# Side-chain swaps in a nanobody against NatE

The target is the N-terminal methionine N(alpha)-acetyltransferase NatE from Platyhelminthes, possibly a single domain of it.

Target sequence: MYKKIELGQLTPHNIKQFRLINQTVFPVTYTEKFYSDVLKNSKMCRLAYFNDIVVGAVSYRIENVVVKNVDLSADDNYGQTSQTVKKCYIMTLGCLAPYRGYGVGTLMLKHVIKSCLKHGGIKSIYLHVHVGNEGAVAFYKRLVLKSLER

Starting nanobody, numbered sequentially like the target: EVQLVESGGGLVEAGGSLRLSCVASGLTFKLAYMAWFRQVPGQEREFVSHISKSGTTTYYADSVKGRFTISRDNAKNAMYLQMNELKPDDTAVYYCAAYVQVPNEGVGDIYIFFWGQGTQVTVSS

In silico complex, binder last:
């Protein structure tokens, strides 16, 4: 039987599944305000389903950012100019350990990229990985290595 | 796997010096921008210093300018922070960060920030 991976929208009906994913995957405890805000902006959240079971989730936001701490994308002239740009910050992107390696993370990341294209005016996407999070490191290291193989 | 291993933290009296090191593996180090951040419990993470891929361009937070010097040695996959004239306000966990740029088709680049576990610096008065 072929396995199917799909993304679905966050709703008040399924918010508990989003909480469970975050609590299982990340060492950080997110506040009630975080979950309320994500639900209010549910277009910027997706649940990932593997054969109708929620196994992953992504949440992101669009920020207006002054070129300082978070715009390390500048060339060697970083920090010498001050300007405001739009960026996409991926707040959470995670998949349950048993379901990693099936393309769930890639599907979620592709969704964020497509959403940013539709939004327009986004100059970059950024995210954070702690080296102790082995699953996230493995996922993003493969992404980096793949980009070098052109 | 990616590793960023900070070392050189510890307890020092005000006015003293420490040298932090961050040794990276599992990344193509010369393709990564490197930075130091610090965090006091209950506060937001604070930028300290940044160094370009080649090591030729550096940037410092105003609170540390003239006292801290960032450097890197790409042959050793290492970044350093020389901290002089330490003040009690410099007490924090110092994190090594490396970020890499991944091209994509039309949004601009994806910037992936990898963070180490941190090293504690405590400055007593």

All structures and binding outcomes here are predictions from modelled complexes, not measurements.

## Round 1: I112T

Would one expect I112T to bind less well than the starting design, the first parent?

Prediction: Yes, much weaker binding is expected. In the binder's CDR3 loop, I112 packs against target L127 and Y140. With threonine, no reliable binding pose emerges, suggesting that this greasy patch needs a larger nonpolar side chain.

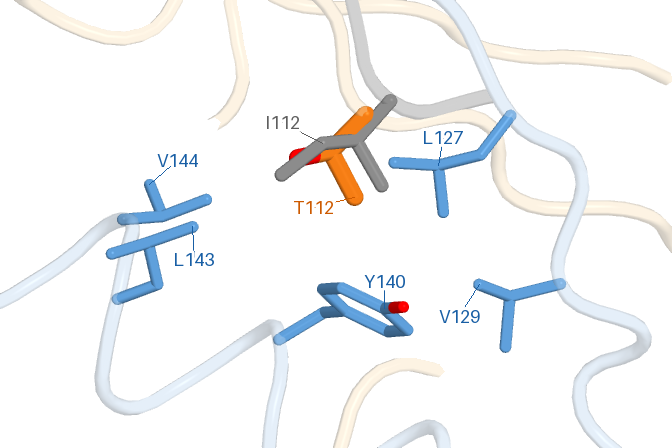
I112T laid onto the parent's pose, with the old side chain gray, the new one orange and target residues, including L127 and Y140, blue. Only one of the repeated predictions is pictured each time, with dashes for its possible hydrogen bonds; a bond that most other predictions lack is treated as absent in the text.

## Round 2: F114N

Does F114N improve binding, or is it a liability?

Prediction: It is a severe liability. The parent's F114, in CDR3, rests on target V129, while the asparagine variant cannot be placed with confidence. Losing the broad aromatic ring is the likely cause.

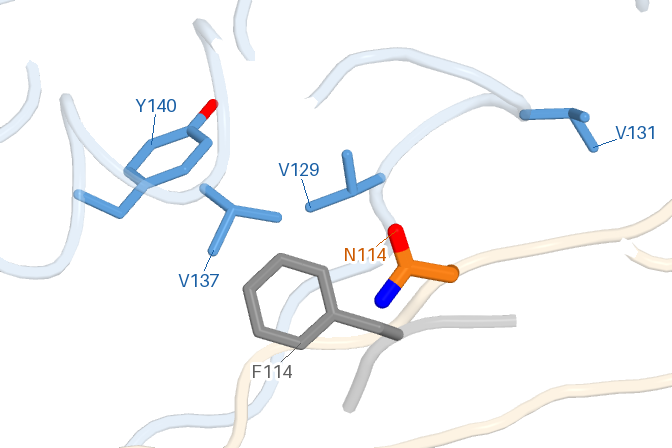
F114N beside target V129, V131, V137 and Y140.

## Round 3: V107P

How does V107P rate as a change to binding?

Prediction: Very harmful, most likely. V107 in CDR3 nestles among target C116, L117, I122 and I125. Proline leaves the pose uncertain, perhaps because its ring constrains the loop and fills this hydrophobic cluster poorly.

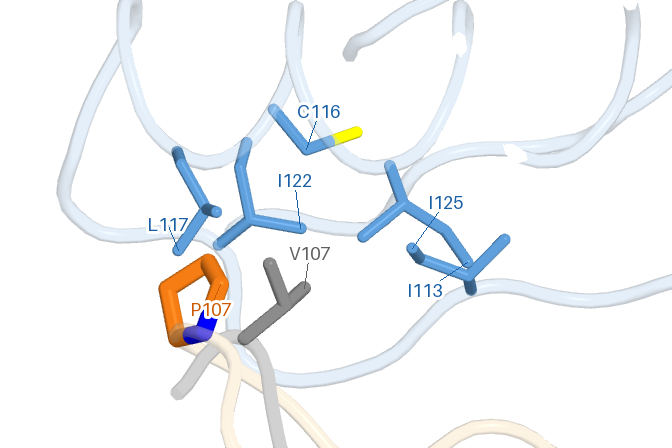
V107P with target C116, L117, I122 and I125.

## Round 4: I110F

Would I110F hurt the binder's hold on the target?

Prediction: Yes, it should hurt badly. I110 in CDR3 lies against target I125, and phenylalanine yields no dependable pose. The rigid ring may be too bulky here.

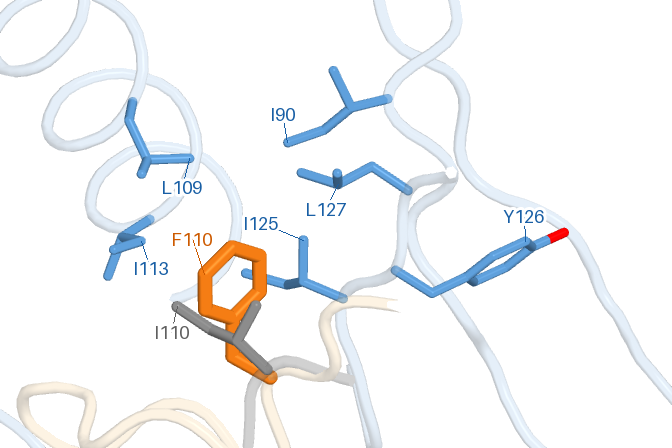
I110F near target L109, I113, I125 and L127.

## Round 5: K53R

Should one anticipate weaker binding from K53R?

Prediction: No, comparable binding is anticipated. K53 in CDR2 has no lasting target contact, and arginine only grazes target D75. Binder Y33 and Y59 pick up contacts with target D75 and V70, to no clear benefit. The starting design remains the parent.

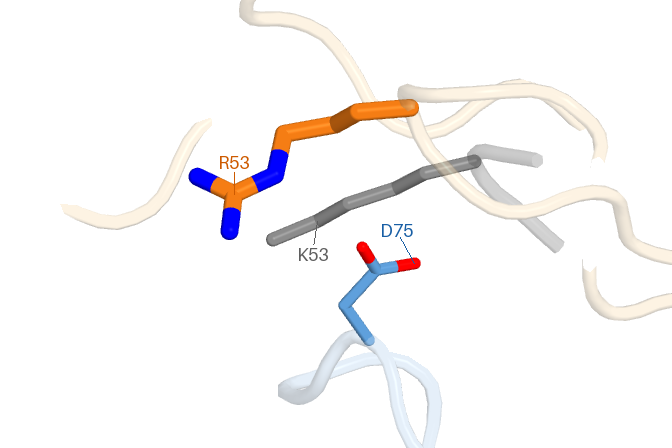
K53R beside target D75.

## Round 6: I112A

Is I112A an improvement or a liability?

Prediction: It is a major liability. Alanine replaces the CDR3 side chain that covers target L127 and Y140, and no trustworthy pose results. Since alanine is nonpolar yet fares like threonine, size probably matters here.

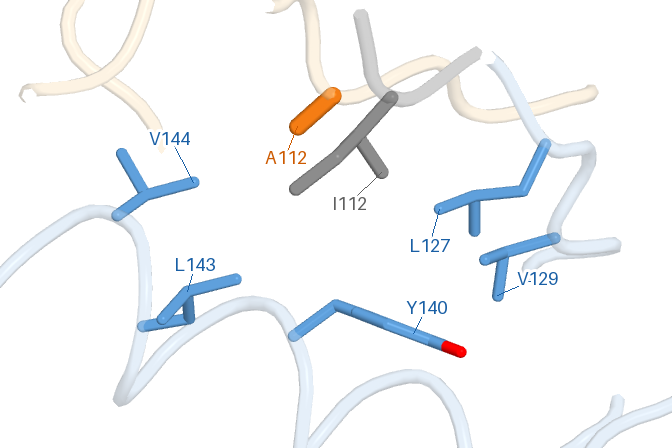
I112A laid onto the parent's pose, near target L127 and Y140.

## Round 7: Y111E

How should Y111E be rated for binding?

Prediction: Strongly beneficial, most likely. Y111 in CDR3 touches target S124 and forms backbone hydrogen bonds with the target strand at I125 and L127. Glutamate keeps all of these, adds packing on target Y126 and makes a salt bridge with target K87.

That charge pairing plausibly drives the gain, even though binder I110 loses touch with target I125. The Y111E variant becomes the parent.

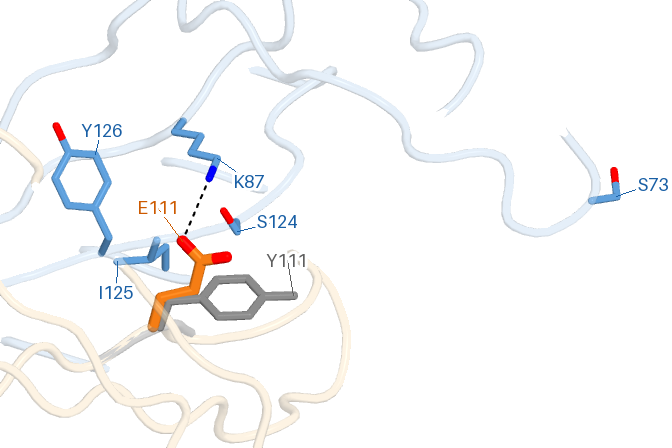
Y111E with target K87, S124, I125 and Y126.

## Round 8: V102S

Would V102S weaken the binder's grip?

Prediction: Yes, it is predicted to weaken it greatly. V102 in CDR3 packs on the target's helical L143 and V144, whereas serine reaches only V144. Binder V2, I110 and F114 also lose contacts with target K141, L109 and Y140, respectively. A small polar group seems a poor cover for this nonpolar surface.

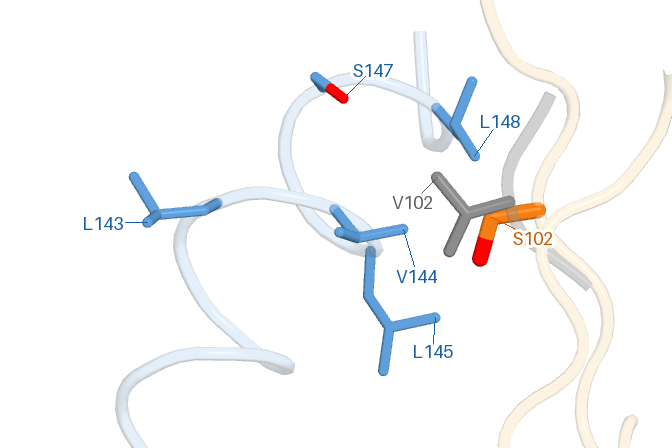
V102S next to target L143, V144 and L148.

## Round 9: F114E

Would one expect F114E to bind less well than the parent?

Prediction: Yes, far weaker binding is expected. In this parent, CDR3's F114 contacts both V129 and Y140 of the target. Glutamate gives no convincing pose, probably because a flexible, charged side chain cannot replace the ring's packing.

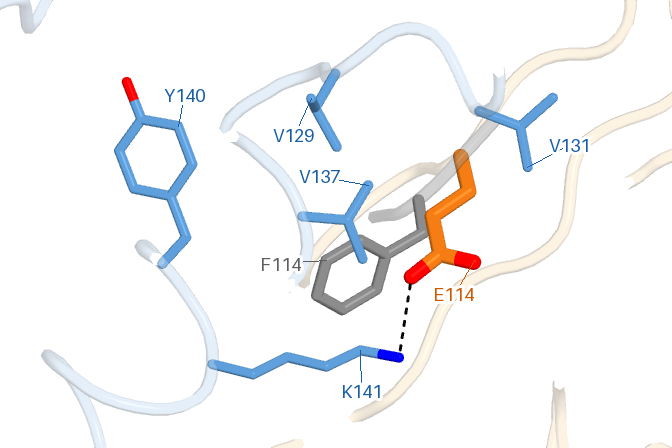
F114E among target V129, V137, Y140 and K141.

## Round 10: G106Q

Does G106Q help binding or hinder it?

Prediction: Neither; it is about neutral. G106 in CDR3 just brushes target L117, while glutamine packs on both I113 and L117, and binder I110 gains target L143. However, binder V107 loses target I122 and S124, and binder G26 loses its backbone hydrogen bond to target K141. Gains and losses may cancel, and the swap is not kept.

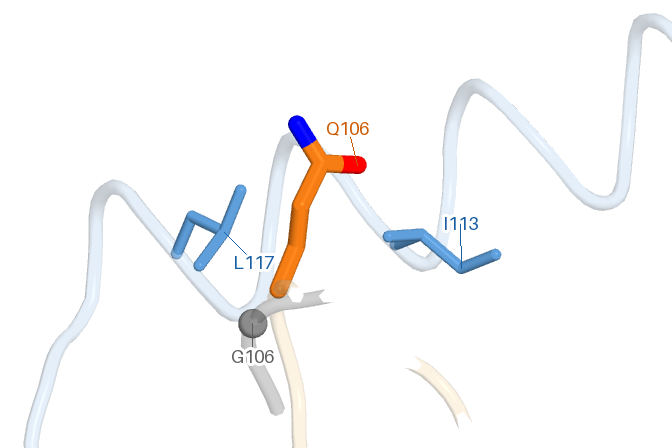
G106Q beside target I113 and L117.

## Round 11: D109P

How does D109P rate as a modification?

Prediction: Beneficial to binding, most likely. D109 in CDR3 makes a backbone hydrogen bond with target I125. Proline preserves it and adds packing on target S124, and its ring may steady the loop where it meets the target strand.

Elsewhere, binder E1 gains contact with target K141, while the G26 bond to K141 and the V107 contact with S124 are lost. The parent now carries D109P+Y111E.

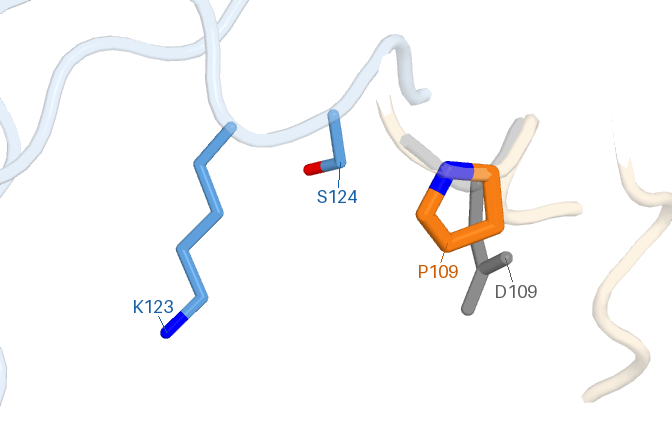
D109P near target K123 and S124.

## Round 12: F114L

Would F114L hurt how the binder sticks?

Prediction: Yes, it is expected to hurt a great deal. Leucine still touches target V129 from CDR3, as phenylalanine does, but binder E1 and V2 lose their contacts with target K141, including E1's salt bridge. Taken with asparagine and glutamate, this suggests that the site needs the ring's size and shape as well as its hydrophobicity.

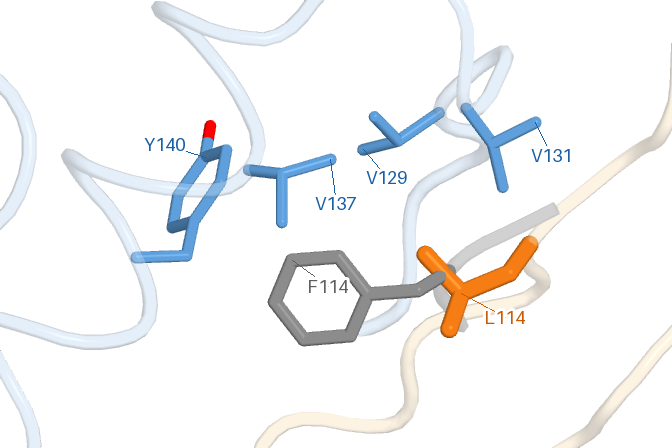
F114L with target V129, V131, V137 and Y140.

## Round 13: Y33T

Should one anticipate poorer binding with Y33T?

Prediction: No, better binding is anticipated. Neither tyrosine nor threonine at this CDR1 position holds a steady target contact. Binder G26 regains its backbone hydrogen bond to target K141, but the contacts do not show how the swap brings that about. The parent becomes Y33T+D109P+Y111E.

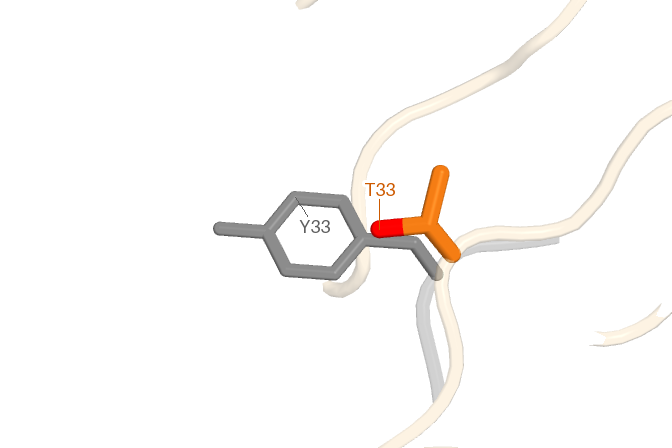
Y33T, with no target residue close enough to draw.

## Round 14: T56S

Is T56S an asset to binding or a liability?

Prediction: Neither; it makes little difference. This CDR2 position has no consistent target contact before or after losing its methyl group. Binder F47 gains contact with target V70 without evident benefit, so the parent stays.

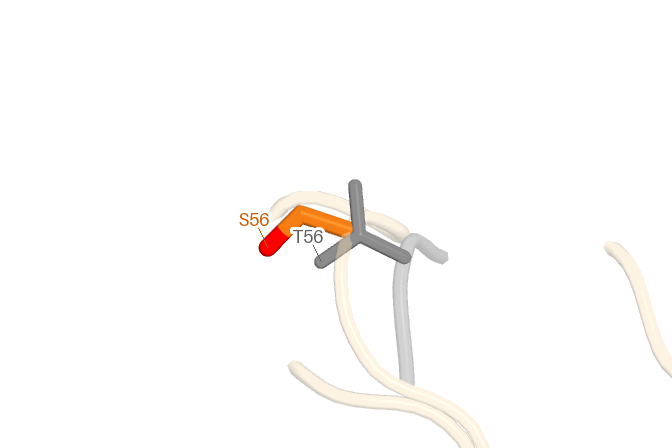
T56S, with no target residue within drawing range.

## Round 15: T58N

How would one rate T58N for binding?

Prediction: Neutral, most likely. Neither residue at this CDR2 position engages the target steadily, which may explain why one small polar side chain serves as well as another. The parent is unchanged.

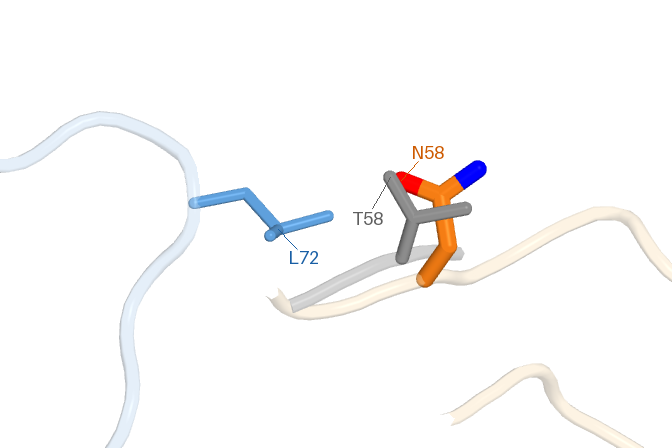
T58N near target L72.

## Round 16: F113V

Would F113V loosen the binder's hold?

Prediction: Yes, it is predicted to loosen it. F113 in CDR3 lies across target Y126 and H128. Valine keeps H128 and the backbone hydrogen bonds to target L127 and V129, but loses Y126, presumably for lack of reach. Binder G26, L31 and F114 also lose contacts with target K141, L148 and Y140, respectively. The swap is dropped.

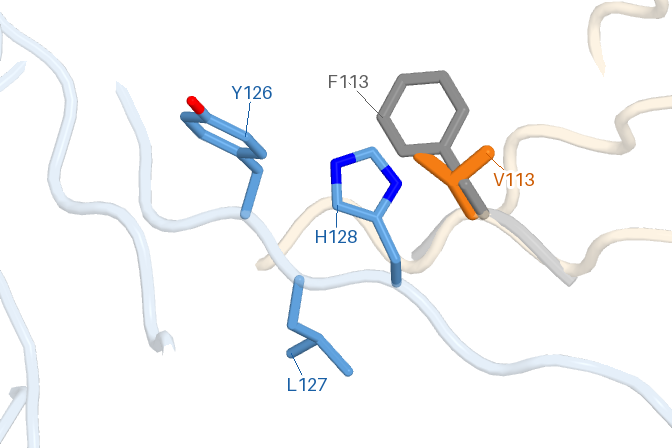
F113V with target Y126, L127 and H128.

## What does this target want from a binder?

The best design is Y33T+D109P+Y111E, with a confidently modelled interface and far better predicted binding than the start.

Final sequence: EVQLVESGGGLVEAGGSLRLSCVASGLTFKLATMAWFRQVPGQEREFVSHISKSGTTTYYADSVKGRFTISRDNAKNAMYLQMNELKPDDTAVYYCAAYVQVPNEGVGPIEIFFWGQGTQVTVSS

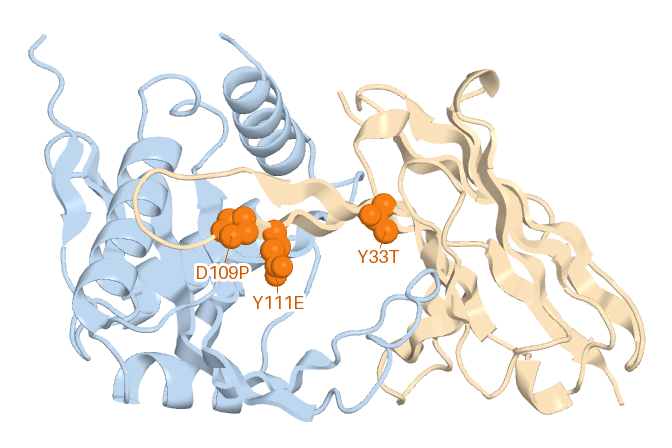
The final complex, with the target pale blue, the binder pale orange and side chains that differ from the start as orange spheres.

The predictions favor a binder that pairs like an extra strand with the target. Binder P109, E111, F113 and framework W115 form backbone hydrogen bonds along target I125, L127, V129 and V131.

Along that stretch, the preferred binder side chains are proline at 109 against target S124, an acid at 111 facing target K87, and isoleucine at 112 on target L127 and Y140. Aromatic rings are favored at 113, over target Y126 and H128, and at 114, against target V129 and Y140. Branched nonpolar residues at binder 102, 107 and 110 cover the target's helices around L143, L117 and L109, respectively.

The models argue against shrinking binder 102, 112, 113 or 114, or making 102, 112 or 114 polar. They also disfavor proline at 107 and phenylalanine at 110. Threonine at 33 is favored for unclear reasons, while the swaps tried at 53, 56, 58 and 106 leave predicted binding about the same, even where they add contacts.